# Mutating an antibody Fv against an Acidovorax DUF6916 protein

The target was a DUF6916 domain-containing protein from Acidovorax, possibly a single domain of it.

Target sequence: MSTTFEPVSAVVGSRFVAHTQHGPVELVLTEATERERGHLPEQFRTPFSLLFHGPDQPRLSQDTYTLDHSELGRVQWMLVPVMPDTRTPNVARYEALFG

Starting Fv, with heavy chain (HC) and light chain (LC) each numbered sequentially: VH: EVQLVQSGAEVKKPGSSVKVSCKASGGTSDFLGSNWVRQAPGQGLEWMGGIVPVLRTANYAQKFQGRVTITADESTSTAYMELSSLRSEDTAVYFCARPLGDRILPFDIWGQGTMVTVSS VL: QSVLTQPPSASGTPGLRVTISCSGSSSDIGRLIVNWYQHLPGTAPKLLIHSNNKRPSGVPDRFSGSKSGTSASLAISGLQSEDEADYYCAAADYSLFAHVFGGGTKLTVL

Computed backbone of the complex, before any changes:
């Protein structure tokens, strides 16, 4: 059940399906990035973030979504909408943080 | 097993356009990652652009922006690449390519290539 | 636009190991995902390495990829005459949905 970096980083560039009240929405995992540990004790996992791209419509609100993936199976992650990249303004972007 | 079959060779005049088709068969019908790559004689591989399935829009390499249009028809499982304002340096073999499975890049599956000759 | 630099040629001896390098013109390689293709003239290219260091099904384990800092490498161990081909690194930018090829390396097996 606990999410770790390596299995998710191995599937960067792949599709996930988010289940919403209004039907499935396809997302692509576009980045997986470990963050600085700083002074975290050895027993704690290095924090990491995931970035997803999705269609301009529908736009997802901040919530915890059930996501299906062909290799990771079913997961439940909180997605936070973030600002679009100015180079791709019609791409919705979402972040998932793991601390 | 998914196969990509491209339209036949073309001979074109400078200033004209060419439209190459790429039909997918033998697998799932979604046209994930319909991409186009060319190779001019004596040159390397060059990515021209592709359709991003999640966005349903095309992205193009800057060199080709304004001259290339990549489209797809989901009902026929066929992607198209149209290159306009042809010049002699556009003489090349043009490949369609796509990823296997859920990835949007890179390219596991390739068409056989279409030779386009632009003669002045 | 990213530029990937490869040596234009490389050579190796049958049974030995050869490496082919790939470097970016900036720190692009550091943040991008690197793939490798083998291309025999007259055929379609073949994906050898995806996701920096993963082999697709059917690619022999004597092919390996690595990425460190701003550079990437393809290594071929147990070199065979049929490995004589053109090899391309390519960088995948999943945020921009772009895929940029290096200039290619012609490998000769002596």
């Amino acid at each position: 059940m606990s999410t770790t970096f390596e299995p998710v980083s191995a599937v960067v560039g792949s599709r996930f399906v988010a289940h919403t009240q209004h039907g499935p929405v396809e997302l692509v995992l576009t980045e997986a990035t470990e963050r600085e540990r700083g002074h975290l004790p050895e027993q704690f996992r290095t924090p990491f973030s995931l970035l997803f791209h999705g269609p301009d419509q529908p736009r997802l609100s901040q919530d915890t979504y059930t996501l299906d993936h062909s290799e990771l199976g079913r997961v439940q992650w909180m997605l936070v909408p973030v600002m679009p990249d100015t180079r791709t303004p019609n791409v919705a972007r979402y972040e998932a943080l793991f601390g | 097993e998914v196969q990509l079959v491209q339209s036949g060779a073309e001979v074109k005049k400078p200033g004209s356009s060419v439209k190459v088709s790429c039909k997918a068969s033998g697998g799932t019908s979604d046209f994930l990652g319909s991409n186009w790559v060319r190779q001019a004689p004596g040159q390397g591989l060059e990515w021209m652009g592709g359709i991003v399935p999640v966005l349903r829009t095309a992205n193009y390499a800057q060199k080709f922006q304004g001259r290339v249009t990549i489209t797809a028809d989901e009902s026929t499982s066929t992607a198209y690449m149209e290159l306009s304002s042809l010049r002699s340096e556009d003489t090349a073999v043009y490949f369609c390519a796509r990823p296997l499975g859920d990835r949007i890049l890179p390219f596991d599956i390739w068409g056989q290539g279409t030779m386009v000759t632009v003669s002045s | 636009q990213s530029v990937l630099t490869q040596p234009p040629s490389a050579s190796g001896t049958p049974g030995l190991r050869v490496t082919i390098s790939c470097s970016g013109s900036s720190s692009d390689i550091g943040r991008l995902i690197v793939n490798w293709y083998q291309h025999l003239p007259g055929t379609a290219p073949k994906l050898l390495i995806h996701s920096n260091n993963k082999r697709p099904s059917g690619v022999p384990d004597r092919f390996s990829g690595s990425k460190s800092g701003t550079s990437a490498s393809l290594a071929i161990s147990g070199l065979q005459s049929e490995d004589e081909a053109d090899y391309y690194c390519a960088a995948a930018d999943y945020s921009l949905f772009a895929h940029v090829f290096g200039g290619g390396t012609k490998l000769t097996v002596l």

All structures were computed, and the binding outcomes are predictions from those models, not measurements.

## 1. LC Y94W

Mutating LC Y to W at position 94 was expected to weaken binding relative to the starting design, the initial reference. Both rings packed against target G13 and T30 from CDR-L3, but neighboring LC S95 lost its hydrogen bond to target E31. The larger indole may have displaced the loop.

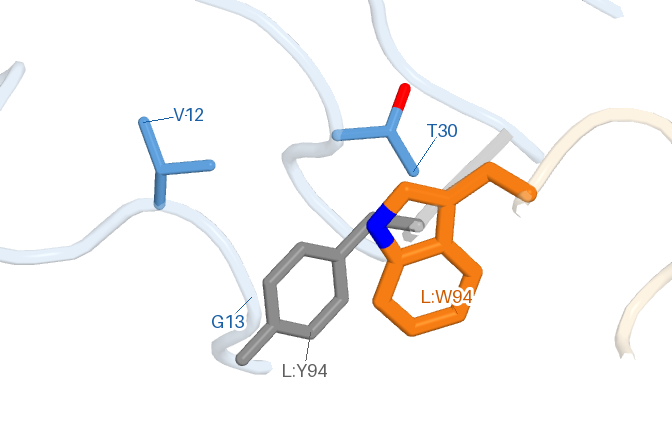
LC Y94W near target V12, G13 and T30, with the old side chain gray, the new one orange and target residues blue. Dashes in these pictures mark polar contacts in a single prediction; some don't hold up in repeat predictions, and the text doesn't count them.

## 2. HC D102F and LC Y94F

Following HC D to F at position 102 and LC Y to F at position 94, predicted binding was greatly reduced. In the reference, HC D102 in CDR-H3 paired its backbone with that of target R15 and hydrogen-bonded to target S70. The mutant could not be placed reliably on the target. A bulky nonpolar ring may have suited this polar site poorly, but the missing LC 94 hydroxyl could also have mattered.

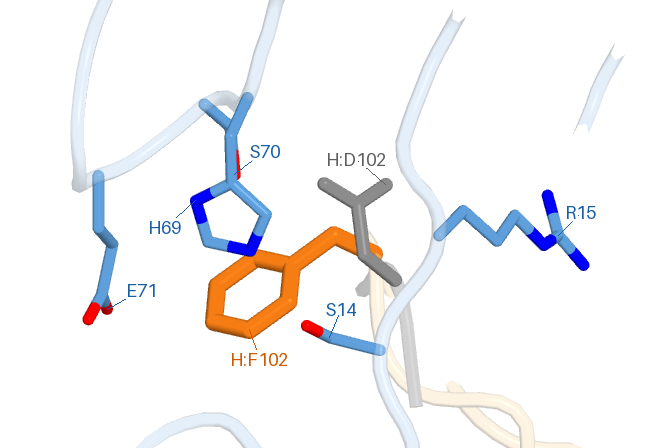
HC D102F with target S14, R15, H69, S70 and E71.

## 3. HC D102G and LC F97Y

With HC D to G at position 102 and LC F to Y at position 97, the Fv was predicted to be an essentially unchanged partner. HC G102 gave up the bond to target S70 but kept the backbone pairing with target R15, which needs no side chain. LC Y97 in CDR-L3 still rested on target H53 and added a hydrogen bond to it. The effects may have been small or offsetting, and the reference stayed.

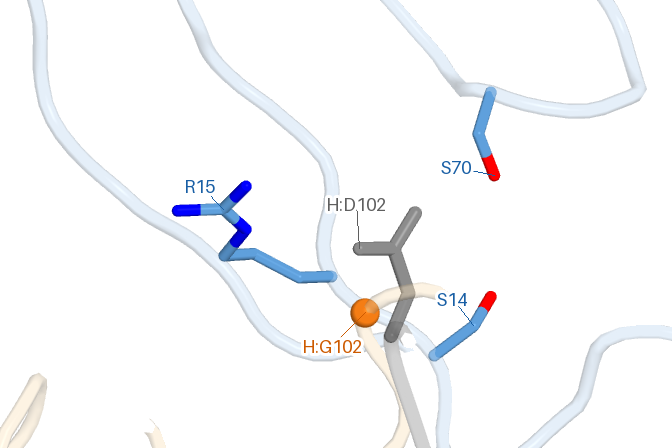
HC D102G with target S14, R15 and S70.

## 4. HC G33S and LC K54R

Mutating HC G to S at position 33 and LC K to R at position 54 was expected to improve binding greatly. Neither position, in CDR-H1 and CDR-L2 respectively, touched the target steadily before or after. Elsewhere, HC L55 replaced HC V54 against target V28, HC R103 gained packing on target S14, and HC D102 lost its bond to target S70. These changes did not clearly explain so large a gain, and neither mutation could be credited alone. This mutant became the reference.

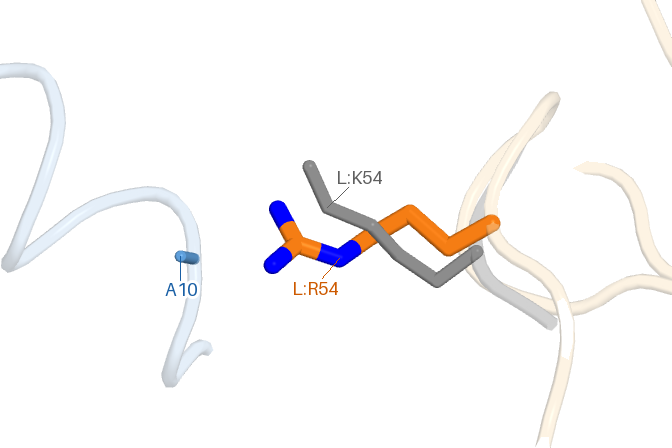
LC K54R with target A10.

## 5. HC D30Y and HC I104V

Following HC D to Y at position 30 and HC I to V at position 104, predicted binding was about the same. In CDR-H1, HC Y30 traded a salt bridge with target R15 for a hydrogen bond and packing against that arginine. In CDR-H3, HC V104 kept the backbone bond to target G13 and the packing on target G13 and V28, so a smaller branched hydrophobe seemed sufficient. LC F97 gained contact with target T30 and H53, but the mutations were not retained.

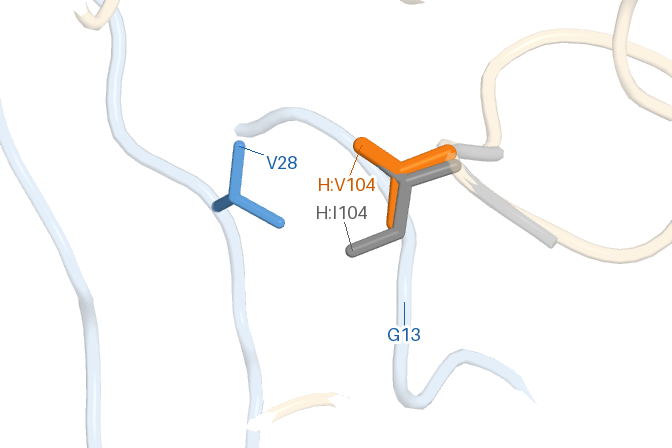
HC I104V with target G13 and V28.

## 6. LC A98R

Engineering in LC A to R at position 98 was predicted to make the Fv neither a noticeably tighter nor a looser partner. This CDR-L3 position made no lasting target contact with either side chain, so the added charge probably had nothing to engage. The reference was kept.

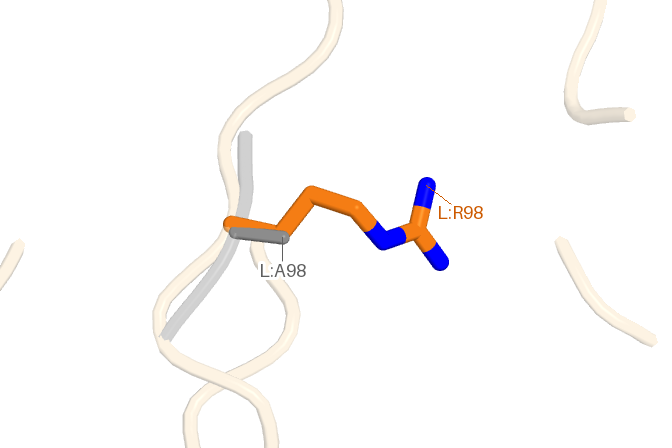
LC A98R, with no target residue near enough to be drawn.

## 7. HC L32T and HC R103A

Mutating HC L to T at position 32 and HC R to A at position 103 was expected to weaken binding severely. HC T32 in CDR-H1 still lay against target R15, but HC A103 in CDR-H3 only grazed target G13 and S14, which the long arginine had covered. The HC D30 salt bridge to target R15 and the LC S95 bond to target E31 also disappeared. New contacts with target A10, H53 and S70 apparently did not compensate, and the pair was dropped.

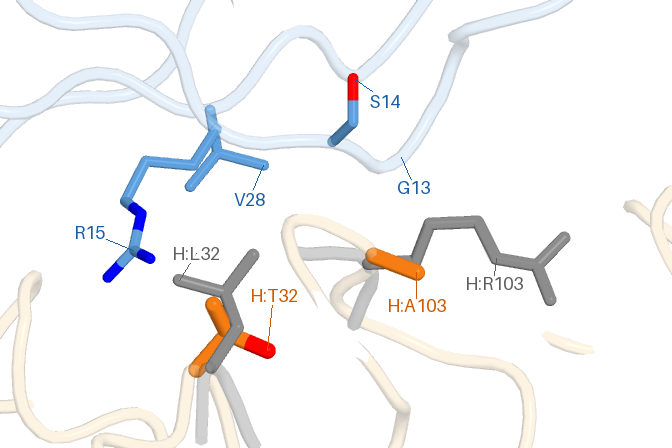
HC R103A and L32T with target G13, S14, R15 and V28.

## 8. HC L55F and LC R54Y

Following HC L to F at position 55 and LC R to Y at position 54, modeled binding was reduced. HC F55 in CDR-H2 kept the leucine's contacts with target V28, H53 and G54 and also reached target P55, while HC I104 stopped packing on target G13. LC 54 still had no steady contact. Either the ring's bulk or the lost LC arginine could have been responsible, and both mutations were discarded.

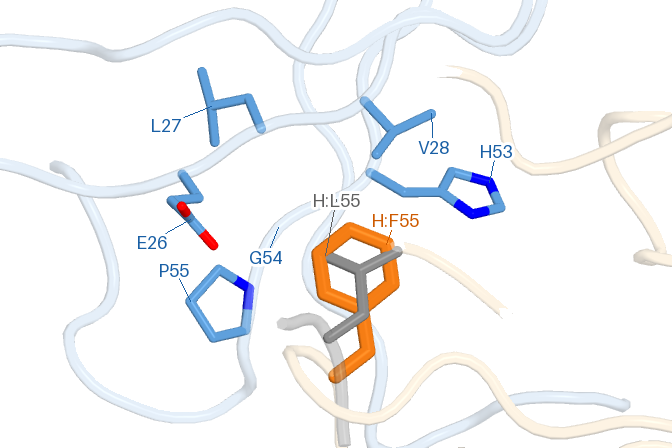
HC L55F with target E26, L27, V28, H53, G54 and P55.

## 9. HC L32G and LC S95N

With HC L to G at position 32 and LC S to N at position 95, the Fv was predicted to be a looser partner. HC G32 lost the leucine's packing on target R15, and HC D102 lost a salt bridge to the same arginine. LC N95 kept the serine's hydrogen bond to target E31 and added bonds to target T30 and H53. Exposed hydrogen bonds compete with water and may have been worth less than what was lost. The reference stood.

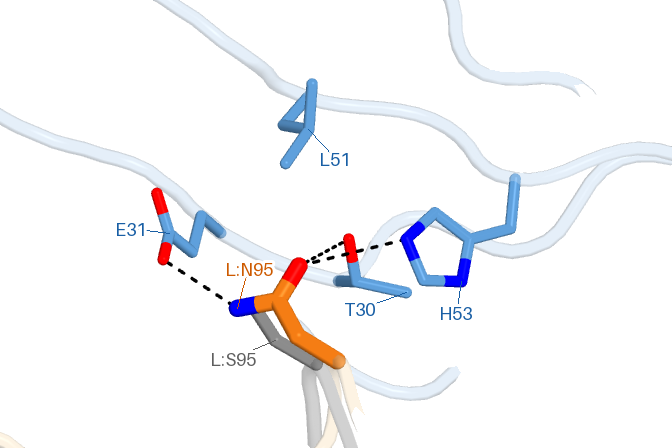
LC S95N with target T30, E31, L51 and H53.

## 10. HC I104T and LC R54Y

Mutating HC I to T at position 104 and LC R to Y at position 54 was expected to weaken binding. HC T104 held the backbone bond to target G13 but no longer packed on target G13 or V28. Threonine is shaped like the tolerated valine, which suggested that polarity was unwelcome here. However, the LC mutation, again without steady contact, could have contributed. Neither was kept.

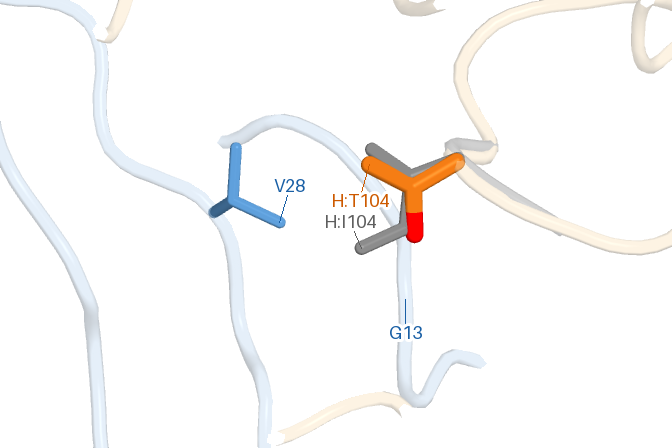
HC I104T with target G13 and V28.

## 11. HC T57I

Following HC T to I at position 57, predicted binding was essentially unaltered. Both side chains met target V91 from CDR-H2, and HC V54 lost contact with target E26. Extra hydrophobicity against this target loop seemed to offer little, so the threonine stayed.

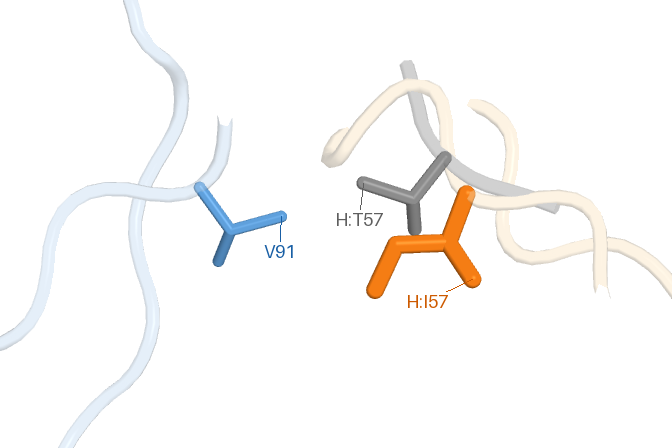
HC T57I with target V91.

## 12. HC D30S and HC L55T

Engineering in HC D to S at position 30 and HC L to T at position 55 was predicted to give the target a looser partner. HC S30 formed a hydrogen bond to target R15 in place of the salt bridge. HC T55 left target V28, H53 and G54 and only brushed target N90 and V91. The Fv shifted, and HC L32 and D102 lost their respective packing and salt bridge with target R15. Both shorter, neutral polar side chains plausibly contributed, and the mutant was set aside.

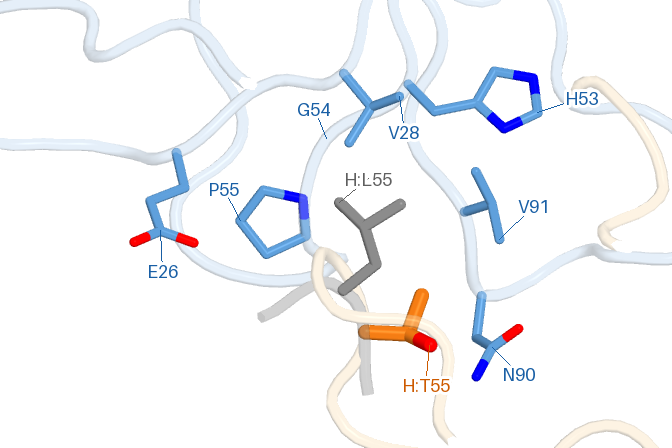
HC L55T with target E26, V28, H53, G54, P55, N90 and V91.

## 13. HC L32T and HC I104P

Mutating HC L to T at position 32 and HC I to P at position 104 was expected to weaken binding sharply. Proline has no backbone NH, and HC P104 lost the backbone bond to target G13 while still touching target V28. The Fv moved, HC T32 made no steady contact, and the HC D30 salt bridge to target R15 broke. Disrupted backbone pairing was a likely cause, although HC L32T was also present in mutant 7, which fared similarly. The reference was unchanged.

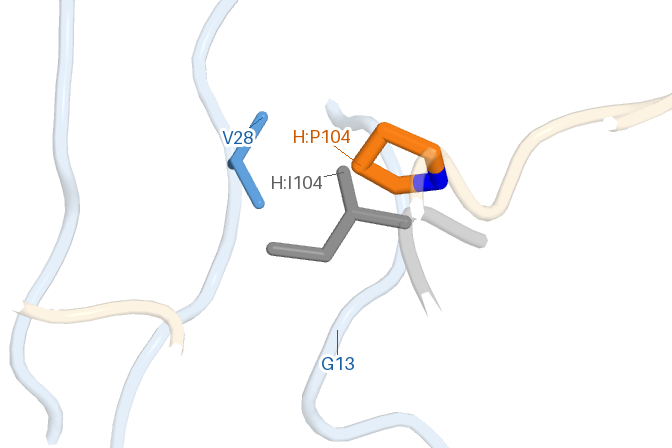
HC I104P with target G13 and V28.

## 14. HC I104S

Following HC I to S at position 104, predicted binding was reduced. HC S104 kept the backbone pairing and added a hydrogen bond to the target G13 backbone, but lost the packing on target G13 and V28. HC R103 also came off target S14. This single mutation supported the inference that nonpolar packing mattered more here than another hydrogen bond, and the isoleucine stayed.

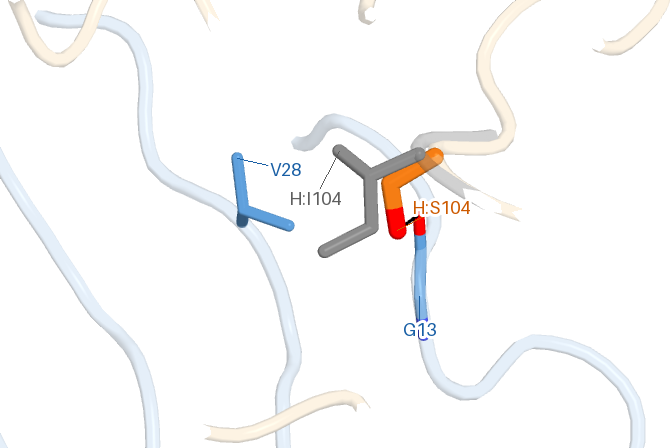
HC I104S with target G13 and V28.

## 15. HC R103F

With HC R to F at position 103, the Fv was predicted to be a tighter partner. The arginine had covered target G13 and S14, whereas the ring also extended over target V11 and V12, probably burying more nonpolar surface. The Fv shifted, bringing HC V54 onto target V28, moving HC L55 to target V91 and restoring the HC D102 bond to target S70. HC L32 lost contact with target R15. This mutant became the reference.

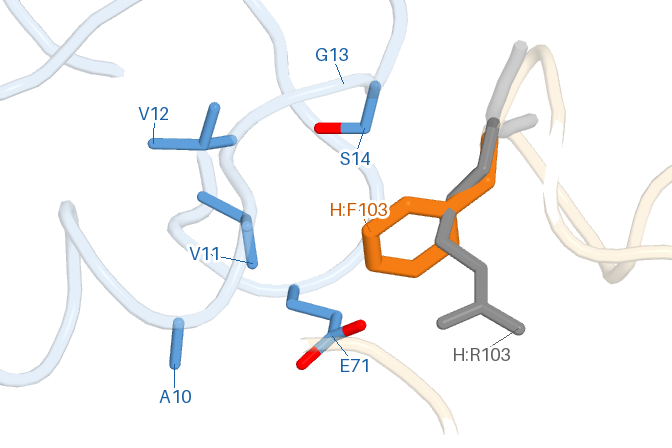
HC R103F with target A10, V11, V12, G13, S14 and E71.

## Final design

Mutant 15 was the best overall, carrying HC G33S, HC R103F and LC K54R, and was predicted to bind far better than the start. In its confidently modeled interface, LC R54 now formed a salt bridge with target E71 and a hydrogen bond to the target A10 backbone.

Final sequence: VH: EVQLVQSGAEVKKPGSSVKVSCKASGGTSDFLSSNWVRQAPGQGLEWMGGIVPVLRTANYAQKFQGRVTITADESTSTAYMELSSLRSEDTAVYFCARPLGDFILPFDIWGQGTMVTVSS VL: QSVLTQPPSASGTPGLRVTISCSGSSSDIGRLIVNWYQHLPGTAPKLLIHSNNRRPSGVPDRFSGSKSGTSASLAISGLQSEDEADYYCAAADYSLFAHVFGGGTKLTVL

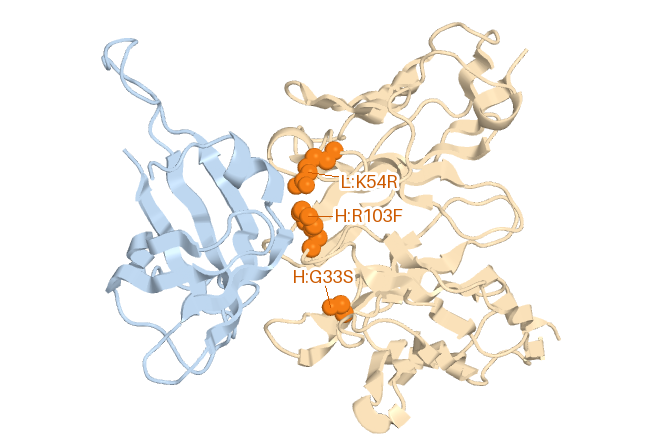
The final complex, with the target pale blue, the binder pale orange and side chains differing from the start as orange spheres.

## What the predictions favored

The predictions favored CDR-H3 lying along target residues 11 to 15, with HC 102 and 104 pairing their backbones with target R15 and G13. HC 103 did best as phenylalanine over target V11 to S14. HC 104 called for a branched hydrophobe against target V28, either isoleucine or apparently valine.

Around this core, the best model placed HC D30 at target R15, nonpolar HC V54 and L55 on target V28 and V91, LC Y94 on target G13 and T30, and LC S95 at target E31. HC S33 and LC R54 were favored as a pair.

Serine at HC 104 and tryptophan at LC 94 were each disfavored alone. Paired mutants also cautioned, less conclusively, against threonine or proline at HC 104, alanine at HC 103, phenylalanine at HC 102, and replacing HC L32, HC L55 or LC R54. Added hydrogen bonds did not appear to make up for lost packing.